# Antibody substitutions against an archaeal PadR-domain protein

Target, an archaeal transcription regulator PadR N-terminal domain-containing protein: MFVAMFVDIEHPHEHYKPYHHHPHHKDVEPPPLPPIRGLLSLAILCLIKQKPTYGSQVYQDLKEKFGLAAPRPLIYTLLRRLEKGGLVTSTWEIPESGPARRVYRITEEGLDILKDAAVKLREIIPLIEKIIKAIEEN

Starting antibody Fv: VH: QVQLVQSGAEVKKPGASVKVSCKASGYTFTYYIIHWVRQAPGQGLEWMGRIFVKNGIVKYAPRLQDRVTMTRDTSTSTVYMELSSLRSEDTAVYYCARQEGQSILYWGQGTTVTVSS VL: DVVMTQSPLSLPVTLGQPASISCKSSQSLLSLNGITLLNWFQQRPGQSPRRLIYEASKRSSGVPDRFSGSGSGTDFTLKISRVEAEDVGVYYCMQSLSSPRTFGQGTRLEIK

Predicted starting complex, target first:
Amino acid sequence: MFVAMFVDIEHPHEHYKPYHHHPHHKDVEPPPLPPIRGLLSLAILCLIKQKPTYGSQVYQDLKEKFGLAAPRPLIYTLLRRLEKGGLVTSTWEIPESGPARRVYRITEEGLDILKDAAVKLREIIPLIEKIIKAIEEN
Amino acid sequence: QVQLVQSGAEVKKPGASVKVSCKASGYTFTYYIIHWVRQAPGQGLEWMGRIFVKNGIVKYAPRLQDRVTMTRDTSTSTVYMELSSLRSEDTAVYYCARQEGQSILYWGQGTTVTVSS
Amino acid sequence: DVVMTQSPLSLPVTLGQPASISCKSSQSLLSLNGITLLNWFQQRPGQSPRRLIYEASKRSSGVPDRFSGSGSGTDFTLKISRVEAEDVGVYYCMQSLSSPRTFGQGTRLEIK
């Protein structure tokens, strides 16, 4: 999946920082669009919101529920980043059988991010549709 | 070497606004939440709110939500806190602080704001 | 809002003696994730706060082992096993379970 290969939430603004066309609002940035790279992090947060989960389950569920394939090292990097930033937290759990595993759970801040992301994603849908129509015009 | 360096002291009259800056260095700015906490002279710490730097999402303390605005500029790695309609009880040291996990670890040096006639 | 109540508010201590500071919350700080979200900060005179303890009992990097945190639910304690001159300052507990984040009133530790 091409989207999974481009996930990088470090600098979404820098790659997609077009010329600012807001001459009347010098200090006001346009609302940030979720970059394609940010969609993987949002999908991971969605999975963790639905249920506590662990890294290999995230890998499988990304494929099954979102059609997203991402390298396992990238998924673990994103989980560490989300935890260090406070959007998820993890604890070690020892199941009745099998090795100890790190289980991730969403935080209050993580829930706030998902709530805001839903609003912003809905605003992007018409833009995407307009772009598709423009590409397909004769 | 995470650093948060705040703007200098301010003296304001009642009814004015103040905007305090907090410049971050030594880490990836957009990965973290920044909190603002203030401390009136001889008083304890009061949480004012926080901003998620990546997308600008804010949450404010209910007592202040009508007067406080938090913003950021990712190009300069700087967060801002603006407090309007200043009153004498807003005289305080204002701190920015970075969230670490579900805690706060790194603090700015503080910015003294004095509101007087 | 979660109310955080510290005692004592003033704590004179003889150098080399132990000190103990209590913090009580108006509701349990045990998150659904099984983590207790209670923090302790030290503020030396003229300085910014410094985190000592997070998750009720975990010591921050660089904090001497004479500092320890304990407690669960609503009752928490910060202990200093042997007070040193550099420990003078105000100590705050803070809950990070919910917004708004809230602090205790502070405990001023002084050397007798």
């Amino acid at each position: 999946m091409f989207v999974a290969m481009f996930v990088d939430i470090e600098h979404p603004h820098e790659h997609y920082k077009p010329y600012h066309h807001h001459p009347h609002h010098k200090d006001v940035e346009p609302p940030p669009l979720p970059p394609i790279r940010g969609l993987l992090s949002l999908a991971i947060l969605c999975l963790i919101k639905q249920k506590p989960t662990y890294g290999s389950q995230v890998y499988q569920d990304l494929k099954e529920k979102f059609g997203l394939a991402a390298p396992r090292p990238l998924i673990y990097t994103l989980l560490r980043r989300l935890e260090k930033g406070g959007l998820v937290t993890s604890t070690w759990e020892i199941p009745e059988s099998g090795p100890a595993r790190r289980v991730y759970r969403i935080t209050e801040e993580g829930l706030d991010i998902l709530k805001d992301a839903a609003v912003k994603l809905r605003e992007i849908i018409p833009l995407i549709e307009k772009i598709i129509k423009a590409i397909e015009e004769n | 070497q995470v650093q948060l360096v705040q703007s200098g002291a301010e003296v304001k009259k009642p009814g004015a606004s103040v905007k305090v800056s907090c410049k971050a260095s030594g880490y990836t700015f957009t990965y973290y939440i920044i909190h603002w906490v203030r401390q009136a002279p001889g008083q304890g710490l009061e949480w004012m709110g926080r901003i998620f730097v990546k997308n600008g999402i804010v949450k404010y303390a209910p007592r202040l939500q009508d007067r406080v605005t938090m913003t950021r500029d990712t190009s300069t790695s700087t967060v801002y806190m603006e407090l309007s309609s200043l009153r004498s009880e807003d005289t305080a040291v204002y701190y920015c602080a970075r969230q670490e996990g579900q805690s706060i670890l790194y603090w700015g040096q503080g910015t003294t704001v004095t509101v007087s006639s | 809002d979660v109310v955080m109540t510290q005692s004592p508010l003033s704590l004179p201590v003889t150098l080399g003696q132990p000190a103990s500071i209590s913090c009580k919350s108006s509701q349990s700080l045990l998150s659904l994730n099984g983590i207790t979200l209670l923090n302790w900060f030290q503020q030396r005179p003229g300085q910014s706060p410094r985190r000592l303890i997070y998750e009720a009992s975990k010591r921050s990097s660089g904090v001497p082992d004479r500092f320890s945190g304990s407690g669960s639910g609503t009752d928490f304690t910060l202990k200093i096993s042997r007070v040193e001159a550099e420990d003078v300052g105000v100590y705050y507990c803070m809950q990070s379970l919910s917004s708004p984040r809230t602090f205790g009133q502070g405990t001023r530790l002084e050397i007798k």

The site has a basic patch around target R81 and K84 and an acidic helix face made of E108, E109, D112 and D116. Target L87 and I113 offer nonpolar surface, while T89, R105 and I106 lie in strands.

Antibody residues carry the prefix HC (heavy chain) or LC (light chain), and unprefixed residues belong to the target. Numbering is sequential along each chain. All structures and binding effects described here are computed predictions, not measurements. Each round begins from the parent sequence, the best design so far.

## Round 1: HC T30S/I57R

HC T30 in CDR-H1 has no stable target contact, while HC I57 in CDR-H2 rests against I113 and D116. The pair is predicted to be harmless but brings no gain, so the parent sequence stays.

HC R57 keeps only the D116 contact. The antibody shifts, losing the HC R50 salt bridge to D112 and gaining a hydrogen bond from HC Q102 to the G86 backbone, among other exchanges that may cancel out.

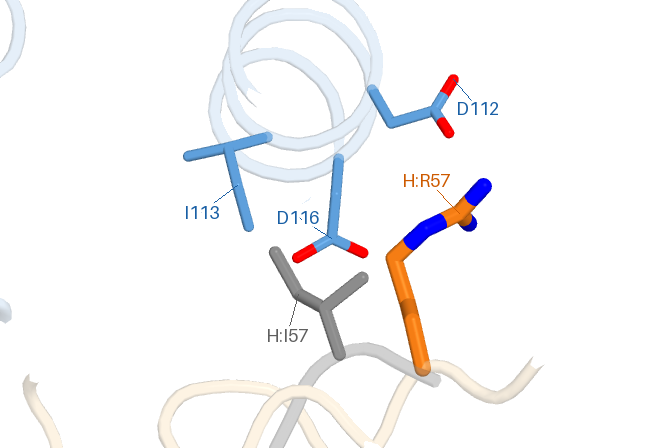
HC I57R near target D112, I113 and D116, with the old side chain gray, the new one orange and target residues blue. These views use one predicted model apiece and draw its polar contacts as dashes; only those that persist from model to model count as bonds in the text.

## Round 2: LC N33E/S99K

LC N33 in CDR-L1 touches T89 and R105 and hydrogen-bonds to the I106 backbone. LC S99 in CDR-L3 grazes E108. These substitutions are predicted to be harmful.

LC K99 forms salt bridges with E108, E109 and D112, but LC E33 loses the backbone bond and HC K59 loses its bridge to E108. Glutamate lacks asparagine's amide donor, a loss that may outweigh the added charge pairing.

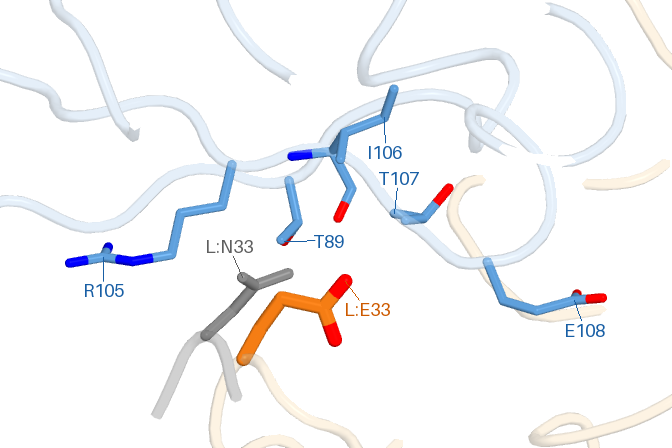
LC N33E beside target T89, R105 and I106.

## Round 3: HC R50S and LC S98I

HC R50 in CDR-H2 forms a salt bridge with D112, and LC S98 in CDR-L3 brushes E108. Replacing both is predicted to be harmful.

Neither new residue holds a contact, and the pose moves. Removing a positive charge from the acidic face is a plausible cost, although round 1 tolerates losing that particular bridge.

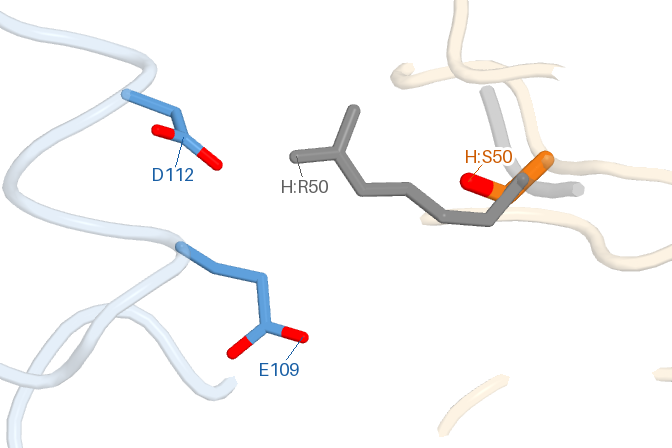
HC R50S with target E109 and D112.

## Round 4: HC I33Y/R98Y

HC I33 in CDR-H1 lies against E109, and HC R98 in CDR-H3 sits near the similarly charged K84. The two tyrosines are predicted to be harmful.

HC Y33 still meets E109, and HC Y98 makes no lasting contact. The shifted pose loses contacts with R81, K84 and E108 while gaining others with S41 and E109. Any relief of repulsion apparently fails to pay for this rearrangement.

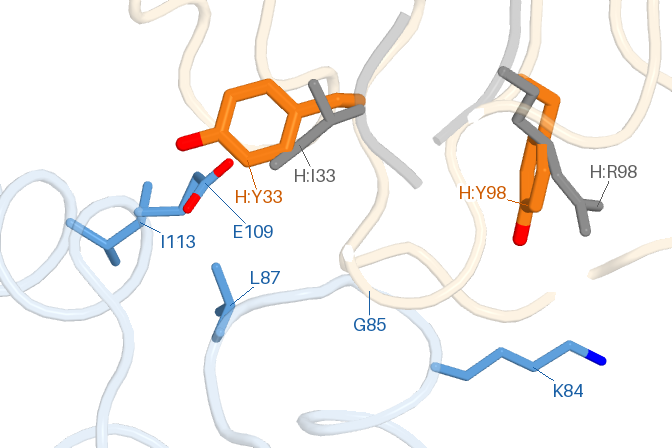
HC I33Y/R98Y with target K84, E109 and I113.

## Round 5: HC Y31P/N55D

HC Y31 in CDR-H1 packs against and hydrogen-bonds to E10 and R81. The backbone of HC N55 in CDR-H2 bonds to K120. This combination is predicted to be very harmful.

The complex cannot be modelled reliably, so contacts offer no explanation. Proline removes the tyrosine side chain and could also distort the loop.

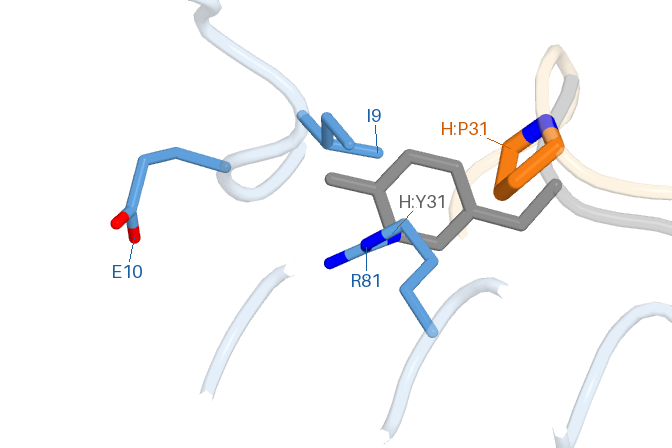
HC Y31P near target I9, E10 and R81.

## Round 6: HC Y31R/G101P and LC I35V

HC Y31 engages E10 and R81, HC G101 in CDR-H3 shares a backbone hydrogen bond with K84, and LC I35 in CDR-L1 touches T89 and T91. Together the substitutions are predicted to be strongly harmful.

Again no dependable pose emerges. Arginine might repel R81, and proline restricts the backbone and lacks an amide hydrogen, but these explanations are conjecture.

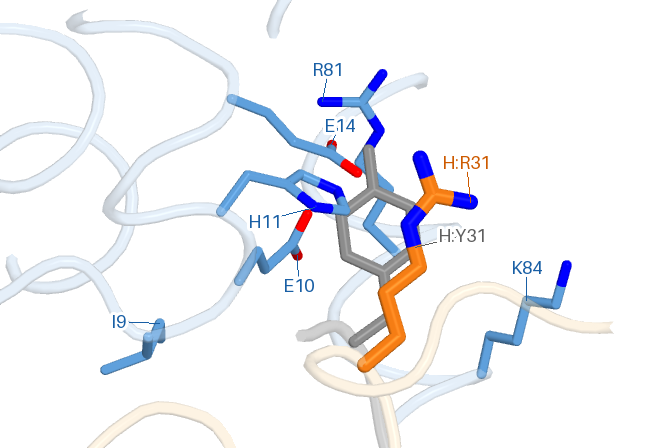
HC Y31R near target E10, R81 and K84.

## Round 7: HC G101L and LC S98R

HC G101 holds K84 through its backbone, whereas LC S98 only skims E108. The prediction is that this pair is very harmful.

The antibody's placement is too uncertain to assign new contacts, and neither substitution can be blamed alone.

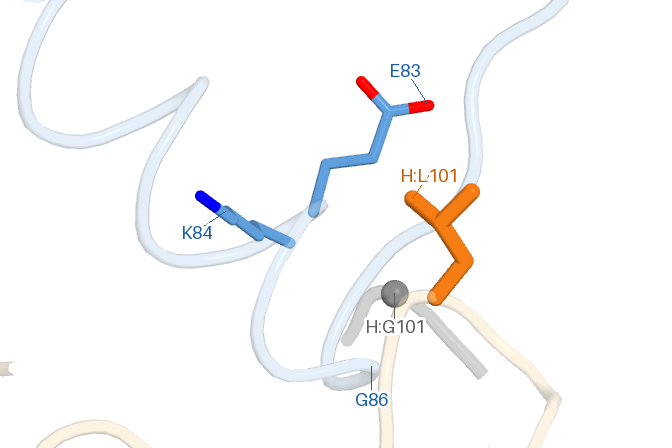
HC G101L beside target E83, K84 and G86.

## Round 8: HC T28I/Y31D

In CDR-H1, HC T28 has no regular partner and HC Y31 contacts E10 and R81. The change is predicted to be helpful, and both substitutions enter the parent sequence.

HC D31 forms a salt bridge with R81, which HC I28 lightly touches. The pose adjusts, adding hydrogen bonds from HC Q102 to the G86 backbone and from LC N33 to T89. Charge complementarity with R81 likely contributes, though it is not tested separately.

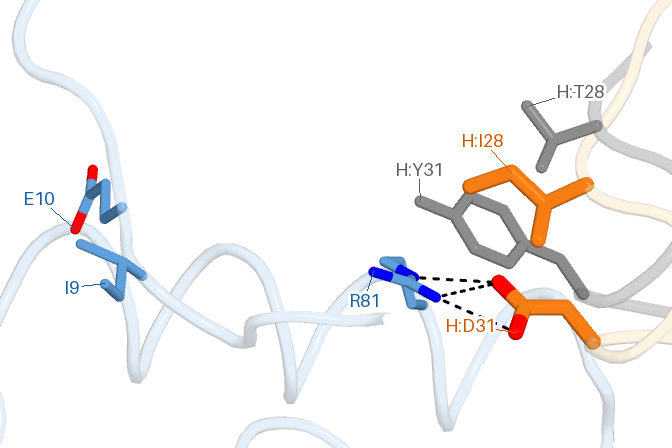
HC T28I/Y31D with target I9, E10 and R81.

## Round 9: HC D31Q and LC N33D

HC D31 pairs with R81. LC N33 touches R105 and hydrogen-bonds to T89 and the I106 backbone. Changing both is predicted to be severely harmful.

HC Q31 touches R81 without a salt bridge, and LC D33 keeps T89 and R105 but loses I106. Giving up a charge pair and a backbone bond at once probably accounts for the decline.

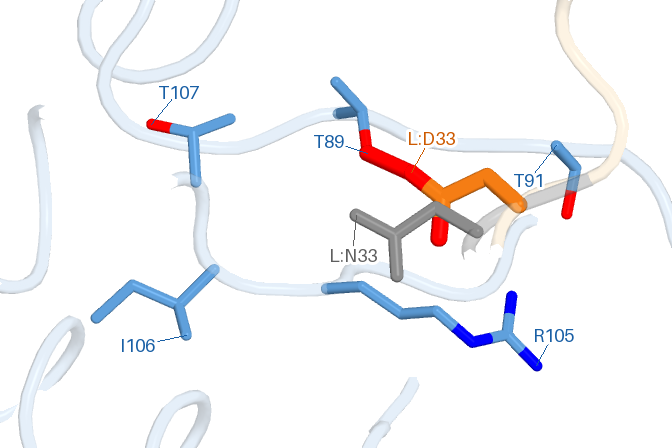
LC N33D with target T89, R105 and I106.

## Round 10: HC R50H/I57R

HC R50 bridges to D112, and HC I57 now leans on D116. The pair is predicted to be harmful.

HC H50 disengages, while HC R57 takes over the D112 salt bridge. Since HC I57R is tolerated in round 1, the result suggests that a nearby arginine cannot stand in for HC R50.

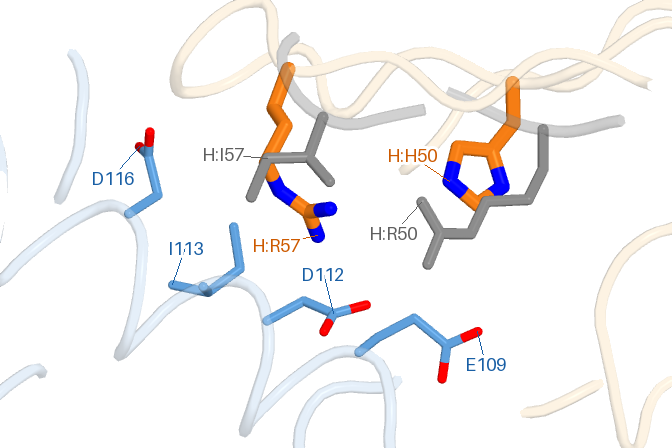
HC R50H/I57R facing target E109, D112, I113 and D116.

## Round 11: HC Y32W/I57R

HC Y32 in CDR-H1 lies over K84 and G85, and HC I57 touches D116. These substitutions are predicted to be highly harmful.

There is no trustworthy pose to interpret. Given the earlier tolerance of HC I57R, tryptophan may be too bulky for the space beside K84 and G85.

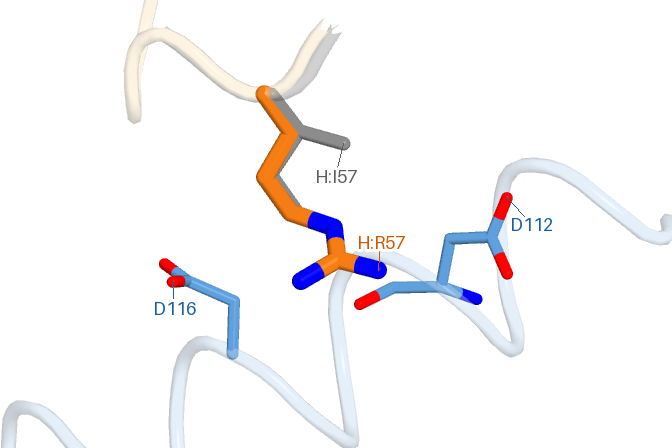
HC I57R near target D112 and D116, with the variant overlaid on the earlier design's pose.

## Round 12: HC Y32F/F52L and LC R101K

HC Y32 covers K84 and G85, HC F52 in CDR-H2 contacts L87 and I113, and LC R101 in CDR-L3 pairs with E109. The trio is predicted to be helpful and joins the parent sequence.

HC F32 and LC K101 preserve their contacts, while HC L52 retains only I113. Smaller side chains of similar chemistry may let the antibody settle into its shifted pose, but the contacts single out no cause.

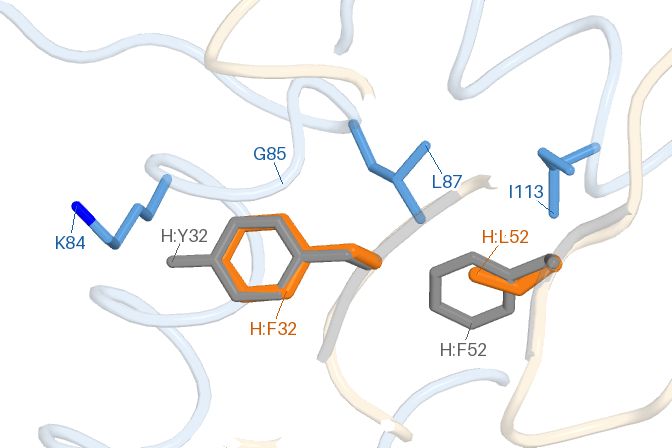
HC Y32F/F52L with target K84, G85, L87 and I113, the old binder overlaid on the new pose.

## Round 13: HC Q99Y and LC L32H

HC Q99 in CDR-H3 lightly contacts G85, G86 and E109. LC L32 in CDR-L1 meets E108 through packing and a backbone hydrogen bond. This pairing is predicted to be harmful.

LC H32 adds hydrogen bonds to E108 and the I106 backbone, while HC Y99 only grazes E109. The contacts do not explain the decline, though tyrosine may fit the loop poorly.

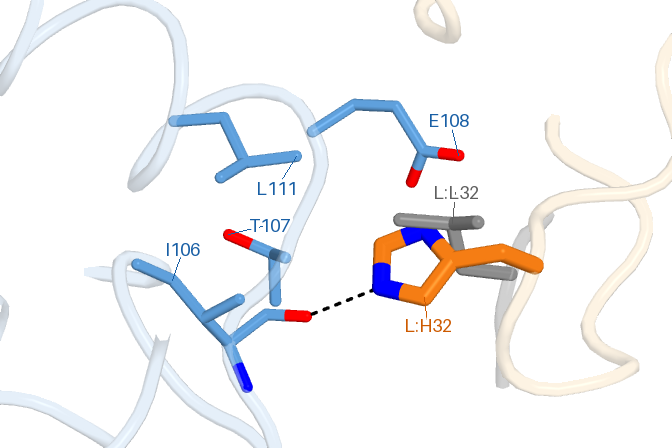
LC L32H beside target I106, T107 and E108.

## Round 14: HC R50N/G56D and LC S99G

HC R50 now bridges to E109, D112 and D116 and touches I113. HC G56 in CDR-H2 brushes K120, and LC S99 skims E109 and D112. The set is predicted to be harmful.

None of the replacements holds a target contact, so HC D56 gains no salt bridge with K120. Losing the arginine's charge network is the likeliest cost.

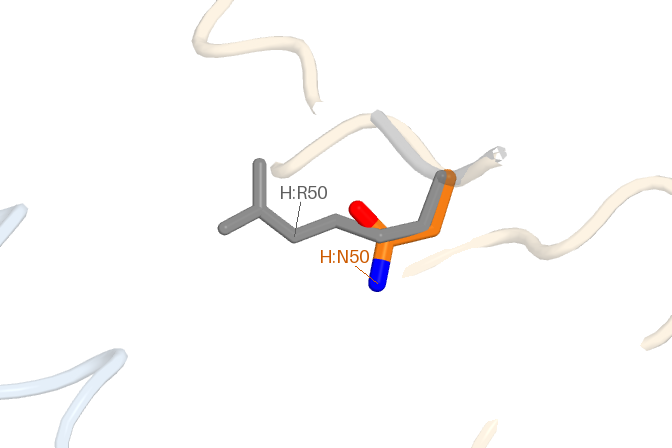
HC R50N, with the old binder overlaid on the new pose and no target residue close enough to draw.

## Round 15: HC K59R/Q99K

HC K59 in CDR-H2 pairs with D112 and D116, while HC Q99 has only glancing contacts. The substitutions are predicted to be very harmful.

HC R59 bridges to E108 and D112, and HC K99 to E109. The pose shifts and LC N33 loses its I106 bond, suggesting that the new charge pairs pull the interface out of alignment.

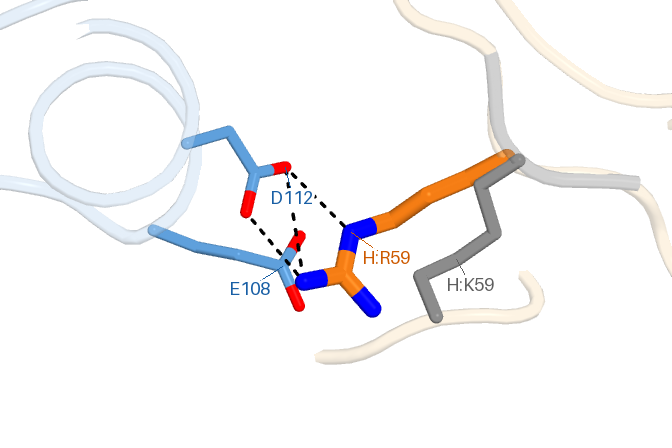
HC K59R with target E108 and D112, the old binder overlaid on the new pose.

## Round 16: HC N55F/Q99L

HC N55 hydrogen-bonds to the R37 backbone and, through its own backbone, to K120. HC Q99 borders G85, G86 and E109. Making both nonpolar is predicted to be strongly harmful.

HC F55 keeps the K120 bond and meets I113 and A117 but loses R37, while HC L99 just reaches K84. The added packing seemingly cannot replace the polar amides.

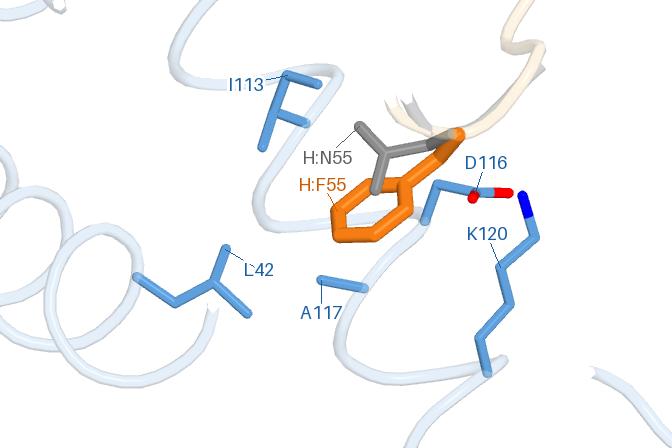
HC N55F near target I113, A117 and K120, the old binder overlaid on the new pose.

## Round 17: HC G101R and LC L32I

HC G101 bonds to the K84 backbone, and LC L32 contacts E108. The pair is predicted to be helpful and is carried forward.

HC R101 keeps the backbone bond and also packs against K84, while LC I32 preserves the E108 contacts. Elsewhere, HC I28 settles onto R81 and HC K54 gains a salt bridge with E10. These additions may explain the benefit, and glycine is evidently not required at HC 101.

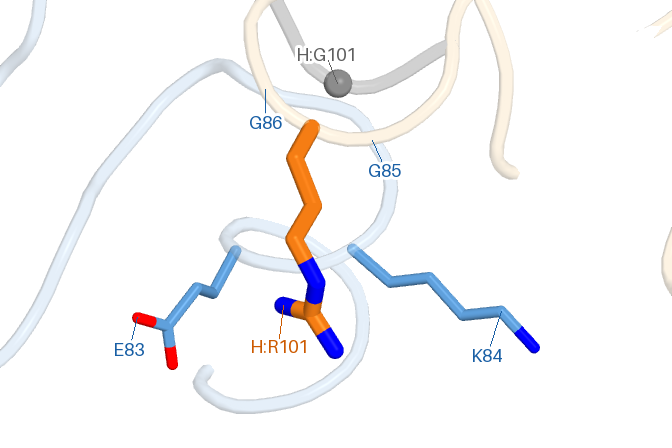
HC G101R with target E83, K84, G85 and G86.

## The resulting design

The best design carries HC T28I/Y31D/Y32F/F52L/G101R and LC L32I/R101K. It is predicted to bind far better than the starting antibody, and its interface is modelled with confidence.

Final sequence: VH: QVQLVQSGAEVKKPGASVKVSCKASGYIFTDFIIHWVRQAPGQGLEWMGRILVKNGIVKYAPRLQDRVTMTRDTSTSTVYMELSSLRSEDTAVYYCARQERQSILYWGQGTTVTVSS VL: DVVMTQSPLSLPVTLGQPASISCKSSQSLLSINGITLLNWFQQRPGQSPRRLIYEASKRSSGVPDRFSGSGSGTDFTLKISRVEAEDVGVYYCMQSLSSPKTFGQGTRLEIK

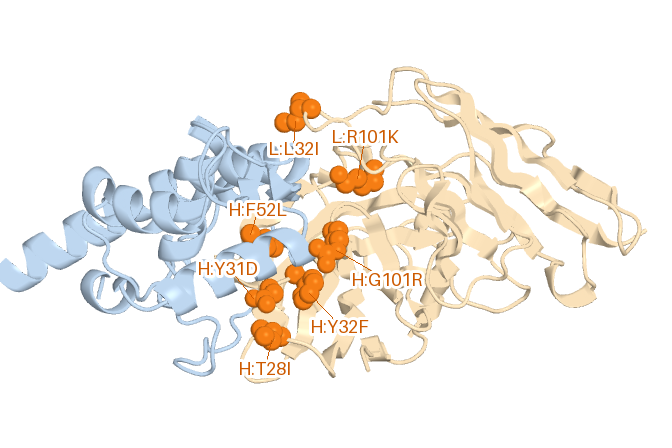
The whole final complex, with the target pale blue, the antibody pale orange and side chains that differ from the start as orange spheres.

## What the target wants from a binder

Every round combines substitutions, so preferences at single positions are inferences.

On the acidic helix, the predictions favor well-placed positive charges: HC R50 toward E109, D112 and D116, HC K59 toward D112 and D116, and LC K101 toward E109. Aliphatic HC I33, HC L52 and HC I57 cover I113, and LC I32 rests on E108.

At the basic patch, they favor acidic HC D31 and nonpolar HC I28 against R81, a phenyl ring at HC 32 over K84 and G85, and an intact backbone bond from HC 101 to K84. Asparagine suits LC 33 and HC 55, where it bonds to the target backbone at I106 and R37, respectively.

The predictions argue against replacing HC R50 or HC Q99, placing an acid at LC 33, enlarging HC 32 to tryptophan, or putting proline at HC 31 or HC 101. Extra salt bridges alone do not ensure better predicted binding, especially when a backbone hydrogen bond is lost in exchange.